Notebook: a nanobody against a PilZ domain-containing protein

The target is a PilZ domain-containing protein from Acidobacteriota, possibly one domain of a longer chain: MEQRAQRRTKAMIPVRLSGTDARGEIFEETLEAQDVSRRGLSVLTRRDLAVSSTISIVIPGRGRFQPGQGPSDFLVDATVVRVEKSGDLNRIALRFVGATLATYSAETV
The binder is a nanobody, a single antibody domain of 115 residues, and it starts as: EVQLVESGGGLVQTGDSLRLSCAASGSDSIISIMAWFRQAPGKQRELVARVGIGGSTDYADFAKVRFTISRDTAKQTVYLQMSSLRPEDTAVYYCAVLADGIAYWGQGTQVTVSS

Predicted complex (target, then binder):
Amino acid sequence: MEQRAQRRTKAMIPVRLSGTDARGEIFEETLEAQDVSRRGLSVLTRRDLAVSSTISIVIPGRGRFQPGQGPSDFLVDATVVRVEKSGDLNRIALRFVGATLATYSAETV
Amino acid sequence: EVQLVESGGGLVQTGDSLRLSCAASGSDSIISIMAWFRQAPGKQRELVARVGIGGSTDYADFAKVRFTISRDTAKQTVYLQMSSLRPEDTAVYYCAVLADGIAYWGQGTQVTVSS
């Protein structure tokens, strides 16, 4: 594939992140995942998050399939595994704890 | 709207233990964070501990050894087990939950630790 796609092509997966930032303040933000795998995701945010801290994540509609109802939301805690500065933003890499994103596949994205 | 019912506070002696409870009800919204804060007289409210949607916990430094937070997701209830209480733990303890981007706060429960 050529270089990464144009800036107008974005991940279509909204994720709700909540936690305590590096100053101890509780926050919740809805962000667009920059990439997603079965074991984690990354986002861009202005928040200062500490490596090894935990973040709670909700990904709507990407949970386990429910008989007769379709997929629920994916609910997971994640660990901050990398923080990379990018101008005024931080790229945060998150690894899921205790669950994987089983319903996510390249075919559905 | 989320409604919070706190319980378990009271007057105890130095060295005692207490367990605080906070039950959340009144909404089908997903509760992402459940937390305990405290406010001593003349001080700003401070985080004691929080527990995430998957059960992961974070603690303030003063709480790491003596306090344990937990949540029961089926009952939407958060607990704070406090051990080896000291007079400096005297404060109003507040339950807080985060749902749909809104922080809901309980009315607070007084914990008083005498010498």
């Amino acid at each position: 594939m050529e270089q990464r796609a144009q800036r107008r092509t974005k991940a279509m997966i909204p994720v709700r992140l909540s936690g305590t930032d590096a100053r101890g303040e509780i926050f919740e933000e809805t962000l667009e995942a920059q990439d997603v795998s079965r074991r984690g995701l990354s986002v861009l945010t202005r928040r200062d998050l500490a490596v090894s801290s935990t973040i709670s994540i909700v990904i709507p509609g990407r949970g386990r399939f429910q008989p007769g109802q379709g997929p629920s939301d994916f609910l997971v805690d994640a660990t901050v595994v990398r923080v990379e500065k990018s101008g005024d933003l931080n790229r945060i890499a998150l690894r899921f704890v205790g669950a994987t994103l089983a319903t996510y596949s390249a075919e559905t994205v | 709207e989320v409604q919070l019912v706190e319980s378990g506070g009271g007057l105890v002696q130095t060295g005692d233990s207490l367990r605080l409870s906070c039950a959340a009800s009144g909404s089908d919204s997903i509760i992402s964070i459940m937390a305990w804060f405290r406010q001593a007289p003349g001080k700003q409210r401070e985080l004691v501990a929080r527990v995430g949607i998957g059960g992961s916990t974070d603690y303030a430094d003063f709480a790491k050894v003596r306090f344990t937070i937990s949540r029961d997701t089926a009952k939407q209830t958060v607990y704070l087990q406090m051990s080896s209480l000291r007079p400096e733990d005297t404060a109003v303890y507040y339950c807080a939950v985060l749902a749909d981007g809104i922080a809901y706060w309980g009315q607070g429960t007084q914990v008083t630790v005498s010498s």

Both chains are numbered sequentially, so the nanobody numbers follow no antibody scheme. The structures here are computed models, and every effect on binding comes from a computed judgement of the interface, not from an experiment. Whether any of these designs binds in reality is unknown.

The site lies mostly on strands of the target. It has a greasy part, with I26, V58, L75 and V76, and a polar part, with S18, T20, T54, S56 and the acidic D77. E28, also acidic, sits beside I26. In the starting model, CDR1 of the binder places I30 against V58 and L75, while S32 hydrogen-bonds to S18 and E28. CDR2 runs along the target's T54, S56 and D77: binder I53 fills the space over S56, L75 and V76, and the backbones of binder residues 53 to 56 all hydrogen-bond to D77. CDR3 covers I26 and E28 with L98, and binder F37, from the framework, also touches I26. Each round makes one substitution on the incumbent, which is the best design so far.

The first round is D58->G, near the end of CDR2. After this substitution, the predicted affinity for the target is lower, and the starting design remains the incumbent. D58 hydrogen-bonds to the target's T54. With glycine, the model does not settle on a trustworthy placement, so no new contacts can be read. A likely reason for the drop is that glycine has no side chain with which to replace the polar contact.

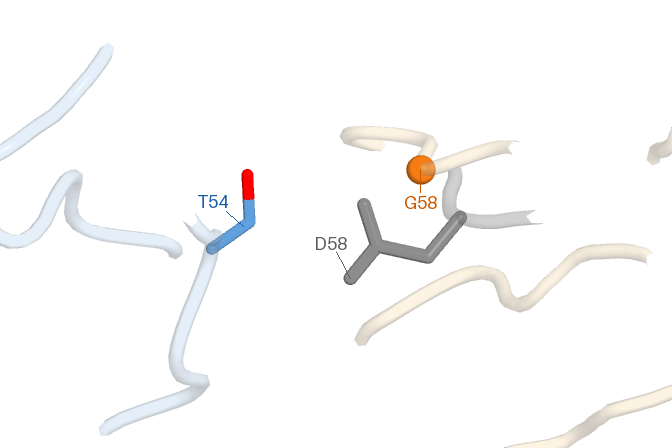
Close-up of D58->G with target residue T54; the old side chain is gray, the new one orange and the target's residues blue. Dashes in these pictures mark polar contacts in a single prediction; only those that persist from model to model count as bonds in the text.

The next round is G52->Q, in the middle of CDR2. On the matter of this substitution, predicted binding is about unaffected, and the incumbent stays. G52 makes only slight contact with the target's S56 and D77. Q52 reaches further, hydrogen-bonding to S56 and to the backbone of T54 and resting against T54. Meanwhile R50 loses its hydrogen bond to the T54 backbone, and I53 loses its contact with V76 and its backbone hydrogen bond to D77. The new polar contacts probably do no more than pay for those lost nearby.

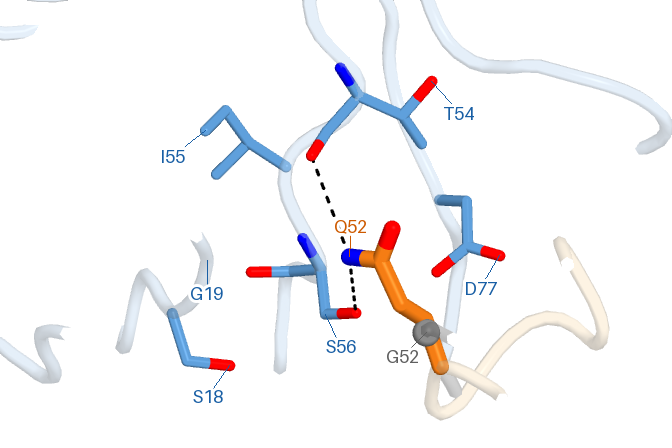
Close-up of G52->Q with target residues S18, G19, T54, I55, S56 and D77.

Now L98->Y, in CDR3. There is reason to expect that this substitution makes binding to the target neither stronger nor weaker, to within a small margin, so the incumbent is unchanged. L98 lies against the target's I26 and E28; Y98 keeps I26 but no longer touches E28. An aromatic ring can still cover a greasy residue such as I26, which may be why little changes.

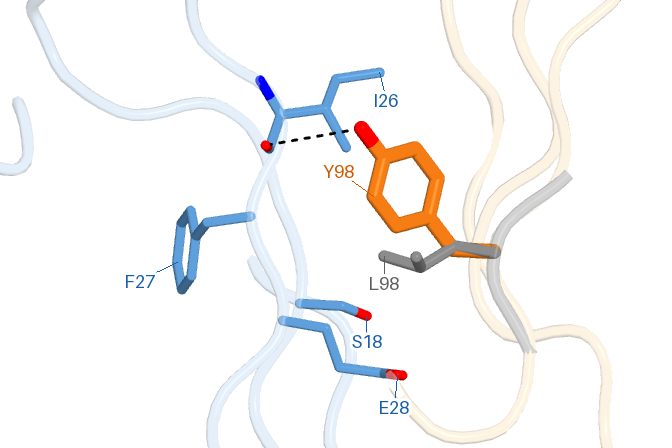
Close-up of L98->Y with target residues S18, I26, F27 and E28.

The following round is I53->L, at the tip of CDR2. Here's the takeaway for this substitution: binding is predicted to deteriorate, and the incumbent stays. I53 is nestled among the target's S56, L75 and V76, and its backbone hydrogen-bonds to S56 and D77. The L53 model gives no dependable placement, so the fate of those contacts is unclear. Leucine is as greasy as isoleucine and equal in size, so the difference may lie in its shape, though the contacts cannot confirm that.

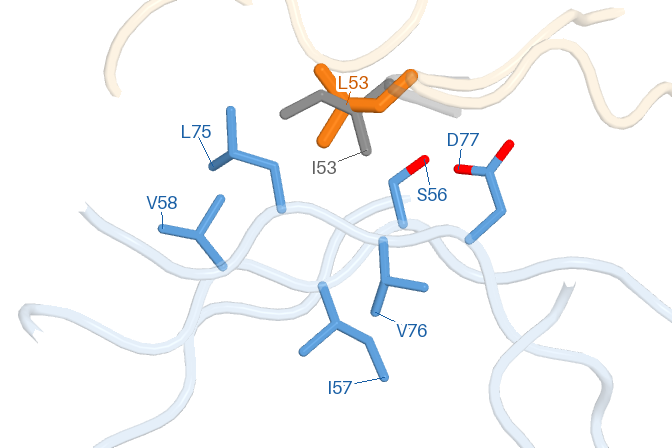
Close-up of I53->L with target residues S56, I57, V58, L75, V76 and D77.

Next comes G54->N, one residue further along CDR2. After this substitution, the predicted affinity is about the same, and the incumbent is kept. G54 meets the target through a backbone hydrogen bond to D77. N54 retains it, and its side chain adds a hydrogen bond to the backbone of L75 and contact with D77; elsewhere, D58 comes to rest on S53. These additions bring no predicted gain, and the contacts do not say why.

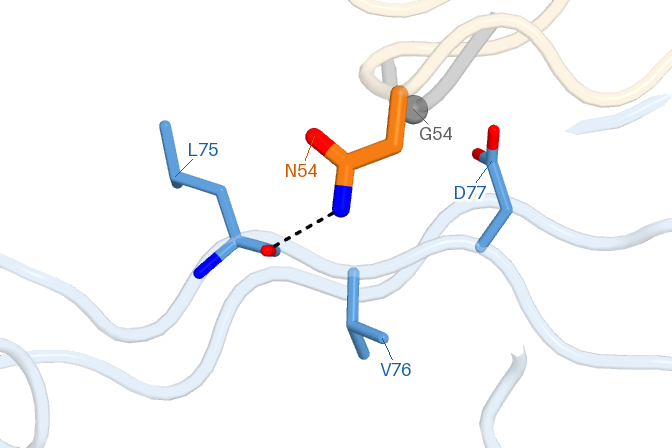
Close-up of G54->N with target residues L75, V76 and D77.

The next substitution is S56->A, also in CDR2. On the matter of S56->A, predicted binding improves, and the design carrying it becomes the incumbent. S56 touches the target's T54 and D77 and hydrogen-bonds to D77 through both its side chain and its backbone. A56 loses the side-chain hydrogen bond but keeps the backbone one and both packing contacts. S32 also loses its hydrogen bond to E28. The gain therefore comes despite fewer hydrogen bonds; perhaps a small nonpolar side chain is simply less costly to bury here than a hydroxyl.

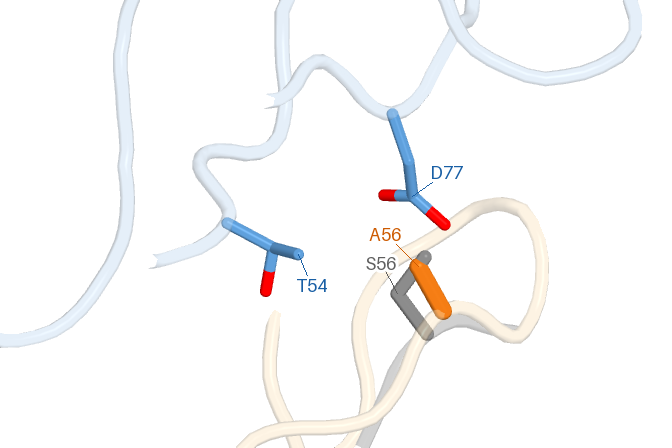
Close-up of S56->A with target residues T54 and D77.

Position 58 is changed again, this time by D58->L. There is reason to expect that this substitution makes binding to the target weaker, and the incumbent, with A56, is retained. In that incumbent, D58 rests on the target's S53 and hydrogen-bonds to the backbone of T54. L58 has only faint contact with T20 and T54, although S32 regains its hydrogen bond to E28. A greasy side chain cannot hydrogen-bond, which plausibly makes it a poor partner for this polar stretch of serines and threonines.

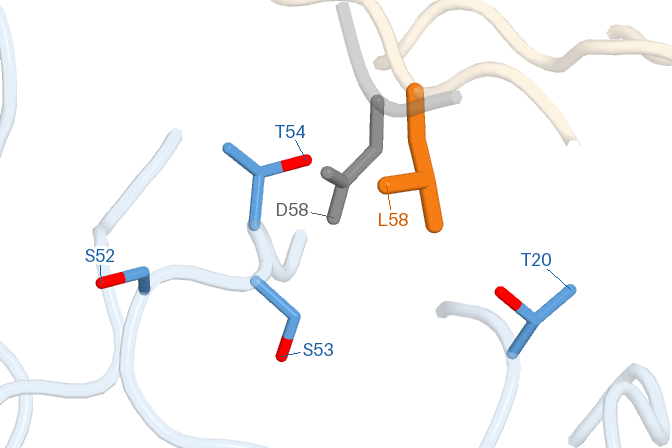
Close-up of D58->L with target residues T20, S52, S53 and T54.

The next round is A56->P. Here's the takeaway for A56->P: binding is predicted to deteriorate badly, and the incumbent stays. A56 packs against the target's T54 and D77 and gives a backbone hydrogen bond to D77. With P56 the model offers no reliable placement. Proline stiffens the backbone and lacks the N-H that other residues carry, so it may well disturb a loop that holds D77 through its backbone.

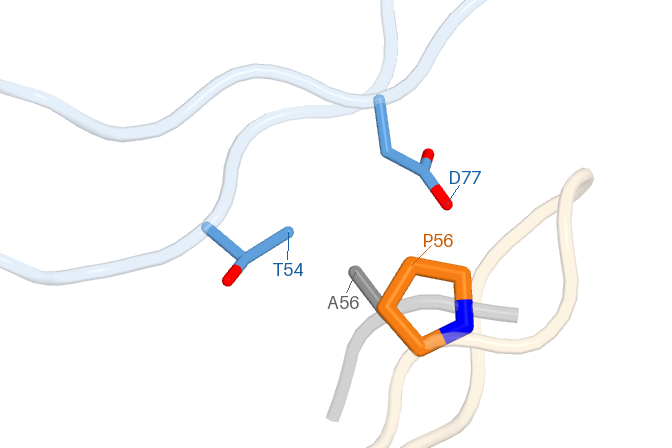
Close-up of A56->P with target residues T54 and D77.

Now G54->Y, on the incumbent with A56. After this substitution, the predicted affinity is far lower, and the incumbent does not change. G54 contributes its backbone hydrogen bond to the target's D77, while the Y54 complex cannot be placed with confidence. The likely difficulty is size: a large aromatic ring now has to fit where there was no side chain at all.

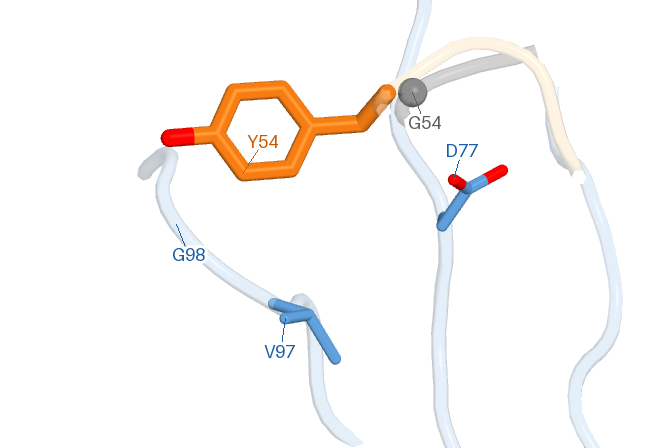
Close-up of G54->Y with target residues D77, V97 and G98.

The next round is A56->Y. On the matter of this substitution, predicted binding suffers heavily, and the incumbent stays. A56 sits close against the target's T54 and D77, with its backbone hydrogen-bonded to D77. Y56 yields no placement that can be trusted. Tyrosine is much larger than alanine, and bulk at such a close contact is the probable problem.

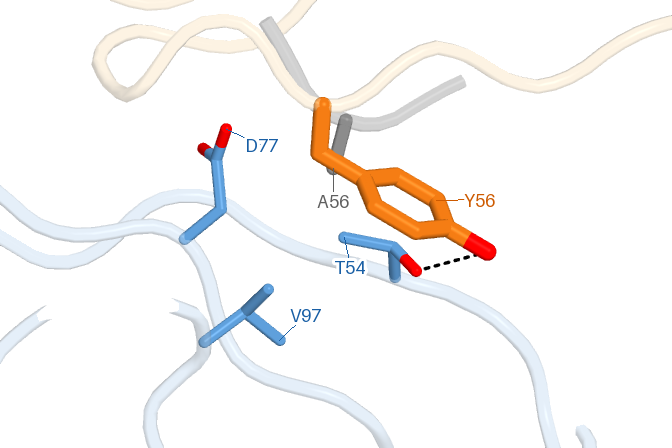
Close-up of A56->Y with target residues T54, D77 and V97.

CDR3 is next, with L98->A. There is reason to expect that this substitution makes binding to the target stronger, and the incumbent now carries both A56 and A98. L98 covers the target's I26 and E28, and the smaller A98 still touches both. Around it, I33 and A96 gain contact with I26, and the backbone of D100 gains a hydrogen bond to E28. In exchange, S32 loses its hydrogen bond to S18, and A56 loses its contact with T54. A plausible reading is that the smaller side chain lets its neighbors come closer to the target.

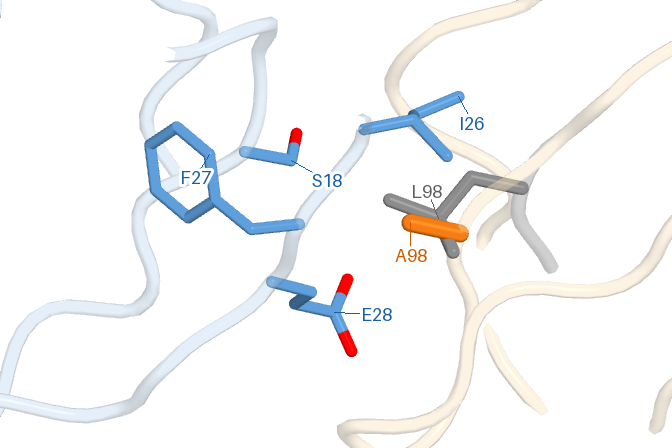
Close-up of L98->A with target residues S18, I26, F27 and E28.

G54->Y is now made on the incumbent with A56 and A98. Here's the takeaway: binding is again predicted to deteriorate badly, and the incumbent stays. This time contacts can be read. Y54 keeps the backbone hydrogen bond to the target's D77 and adds packing on V76, but D100 now lies close to E28, and both are negatively charged. That repulsion may add to the cost of fitting a bulky ring.

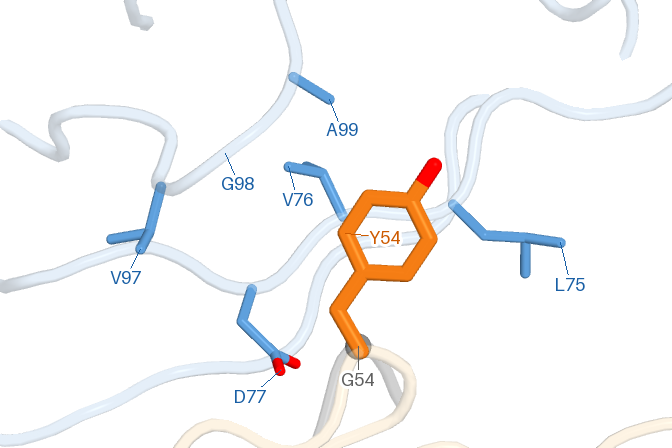
Close-up of G54->Y with target residues L75, V76, D77, V97, G98 and A99.

The next round is G55->L, beside it in CDR2. After this substitution, the predicted affinity is about the same, and the incumbent is kept. G55 meets the target through a backbone hydrogen bond to D77, and L55 does the same. The leucine side chain makes no contact of its own, which fits the lack of any clear change.

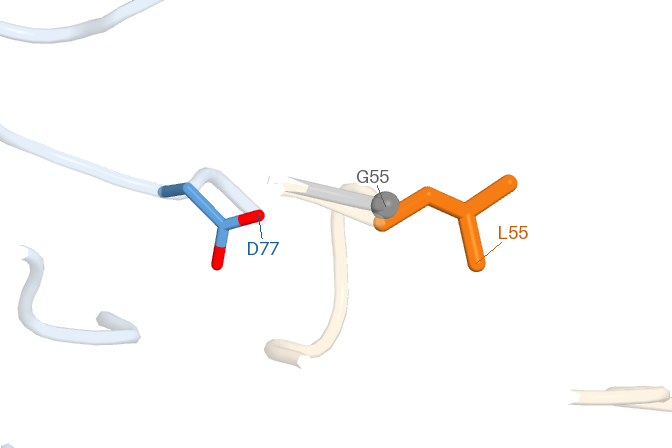
Close-up of G55->L with target residue D77.

Position 52 returns with G52->H. On the matter of this substitution, predicted binding suffers, and the incumbent stays. Where G52 has only marginal contact with the target's S56 and D77, H52 packs on T54 and D77 and hydrogen-bonds to S56. The cost appears elsewhere: I53 loses V76, and A96 loses I26. As with Q52, a polar side chain gains contacts locally while greasy ones slip away, and here the exchange seems unfavorable.

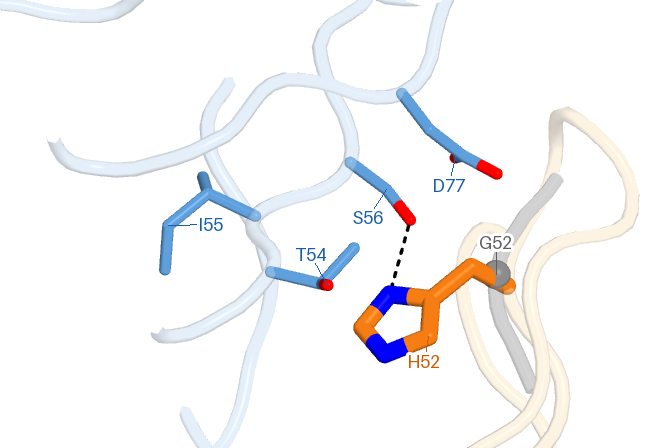
Close-up of G52->H with target residues T54, I55, S56 and D77.

The next substitution is A103->V, near the end of CDR3. There is reason to expect that this substitution makes binding to the target stronger, and V103 joins A56 and A98 in the incumbent. A103 only grazes the target's I26, whereas V103 packs on I26 and F27. In CDR1, I30 gains contact with V58 and a backbone hydrogen bond to R16, and S32 regains its hydrogen bond to S18. Valine's larger nonpolar surface probably suits these two greasy neighbors.

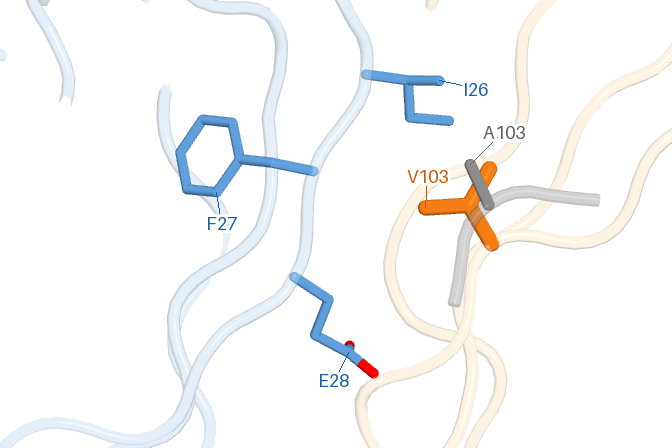
Close-up of A103->V with target residues I26, F27 and E28.

G54->Y is made once more, now with V103 present. Here's the takeaway: binding is predicted to deteriorate badly, and the incumbent stays. Y54 packs on the target's L75 and keeps the backbone hydrogen bond to D77, while D58 gains hydrogen bonds to T54, both side chain and backbone. I30 loses its backbone hydrogen bond to R16. The visible contacts do not account for so large a drop, though the bulk of the ring remains a reasonable suspect.

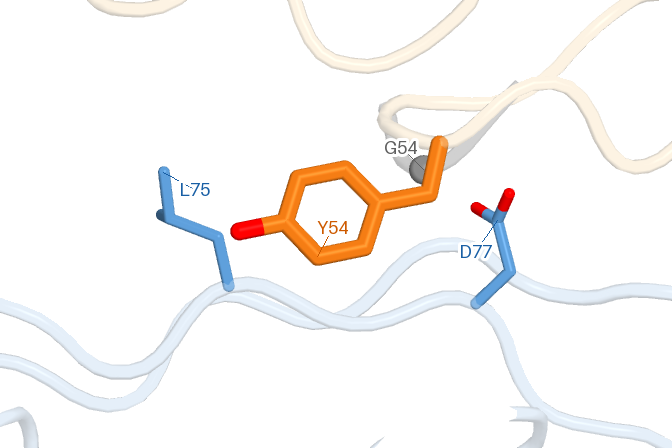
Close-up of G54->Y with target residues L75 and D77.

The next round is I53->F. After this substitution, the predicted affinity is lower, and the incumbent stays. I53 packs on the target's S56, L75 and V76, with backbone hydrogen bonds to S56 and D77. F53 spreads further, onto I57 and V58 as well, but its backbone loses S56. D58 gains hydrogen bonds to T54 and S32 gains one to the S56 backbone, while I30 loses R16. More contact does not mean better predicted binding here; perhaps the larger aromatic ring fits this spot less well.

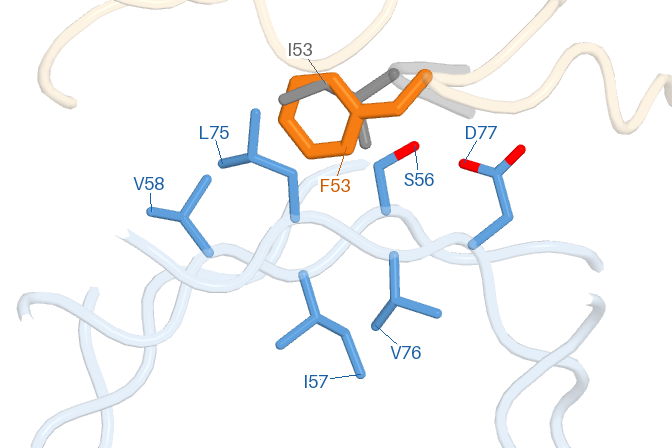
Close-up of I53->F with target residues S56, I57, V58, L75, V76 and D77.

That was the last round. The best design overall carries S56->A, L98->A and A103->V, and its predicted binding is far better than that of the starting design: EVQLVESGGGLVQTGDSLRLSCAASGSDSIISIMAWFRQAPGKQRELVARVGIGGATDYADFAKVRFTISRDTAKQTVYLQMSSLRPEDTAVYYCAVAADGIVYWGQGTQVTVSS

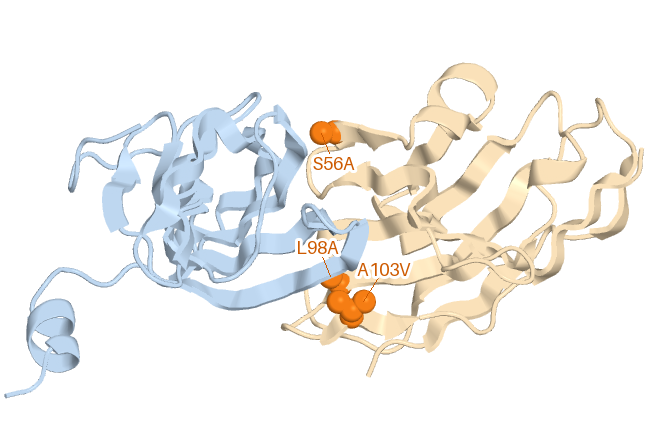
The whole final complex, with the target pale blue, the binder pale orange and the side chains that differ from the start shown as orange spheres.

What does this target want from a binder? The predictions favor a CDR2 that lies close to D77 and holds it through its backbone, from I53 to A56. Position 56 wants a small side chain: alanine is favored over serine, and tyrosine and proline are both strongly disfavored. Position 54 tolerates asparagine, but tyrosine is predicted to be very costly on every background where it appears. Position 55 accepts leucine without benefit. At 52, glycine is a sound choice, since glutamine gains nothing and histidine loses ground.

Position 53 wants isoleucine against S56, L75 and V76; neither leucine nor phenylalanine is a predicted match for it. Aspartate is favored at 58 over glycine and leucine, although its contacts with T54 come and go between models, so its role is less certain.

Around I26, the predictions favor nonpolar cover from I33, F37, V103 and W105, with valine at 103 better than alanine. Position 98 does well with small alanine, while tyrosine only matches leucine. Near E28, S32 and the backbones of A99, D100 and G101 supply hydrogen bonds in the final model, where D100 also forms a salt bridge with R16. Negative charge needs care here, because D100 can also end up close to E28. Above all, the predictions warn against judging a substitution by the contacts it adds: several add contacts and gain nothing, while two of the favored changes make a side chain smaller.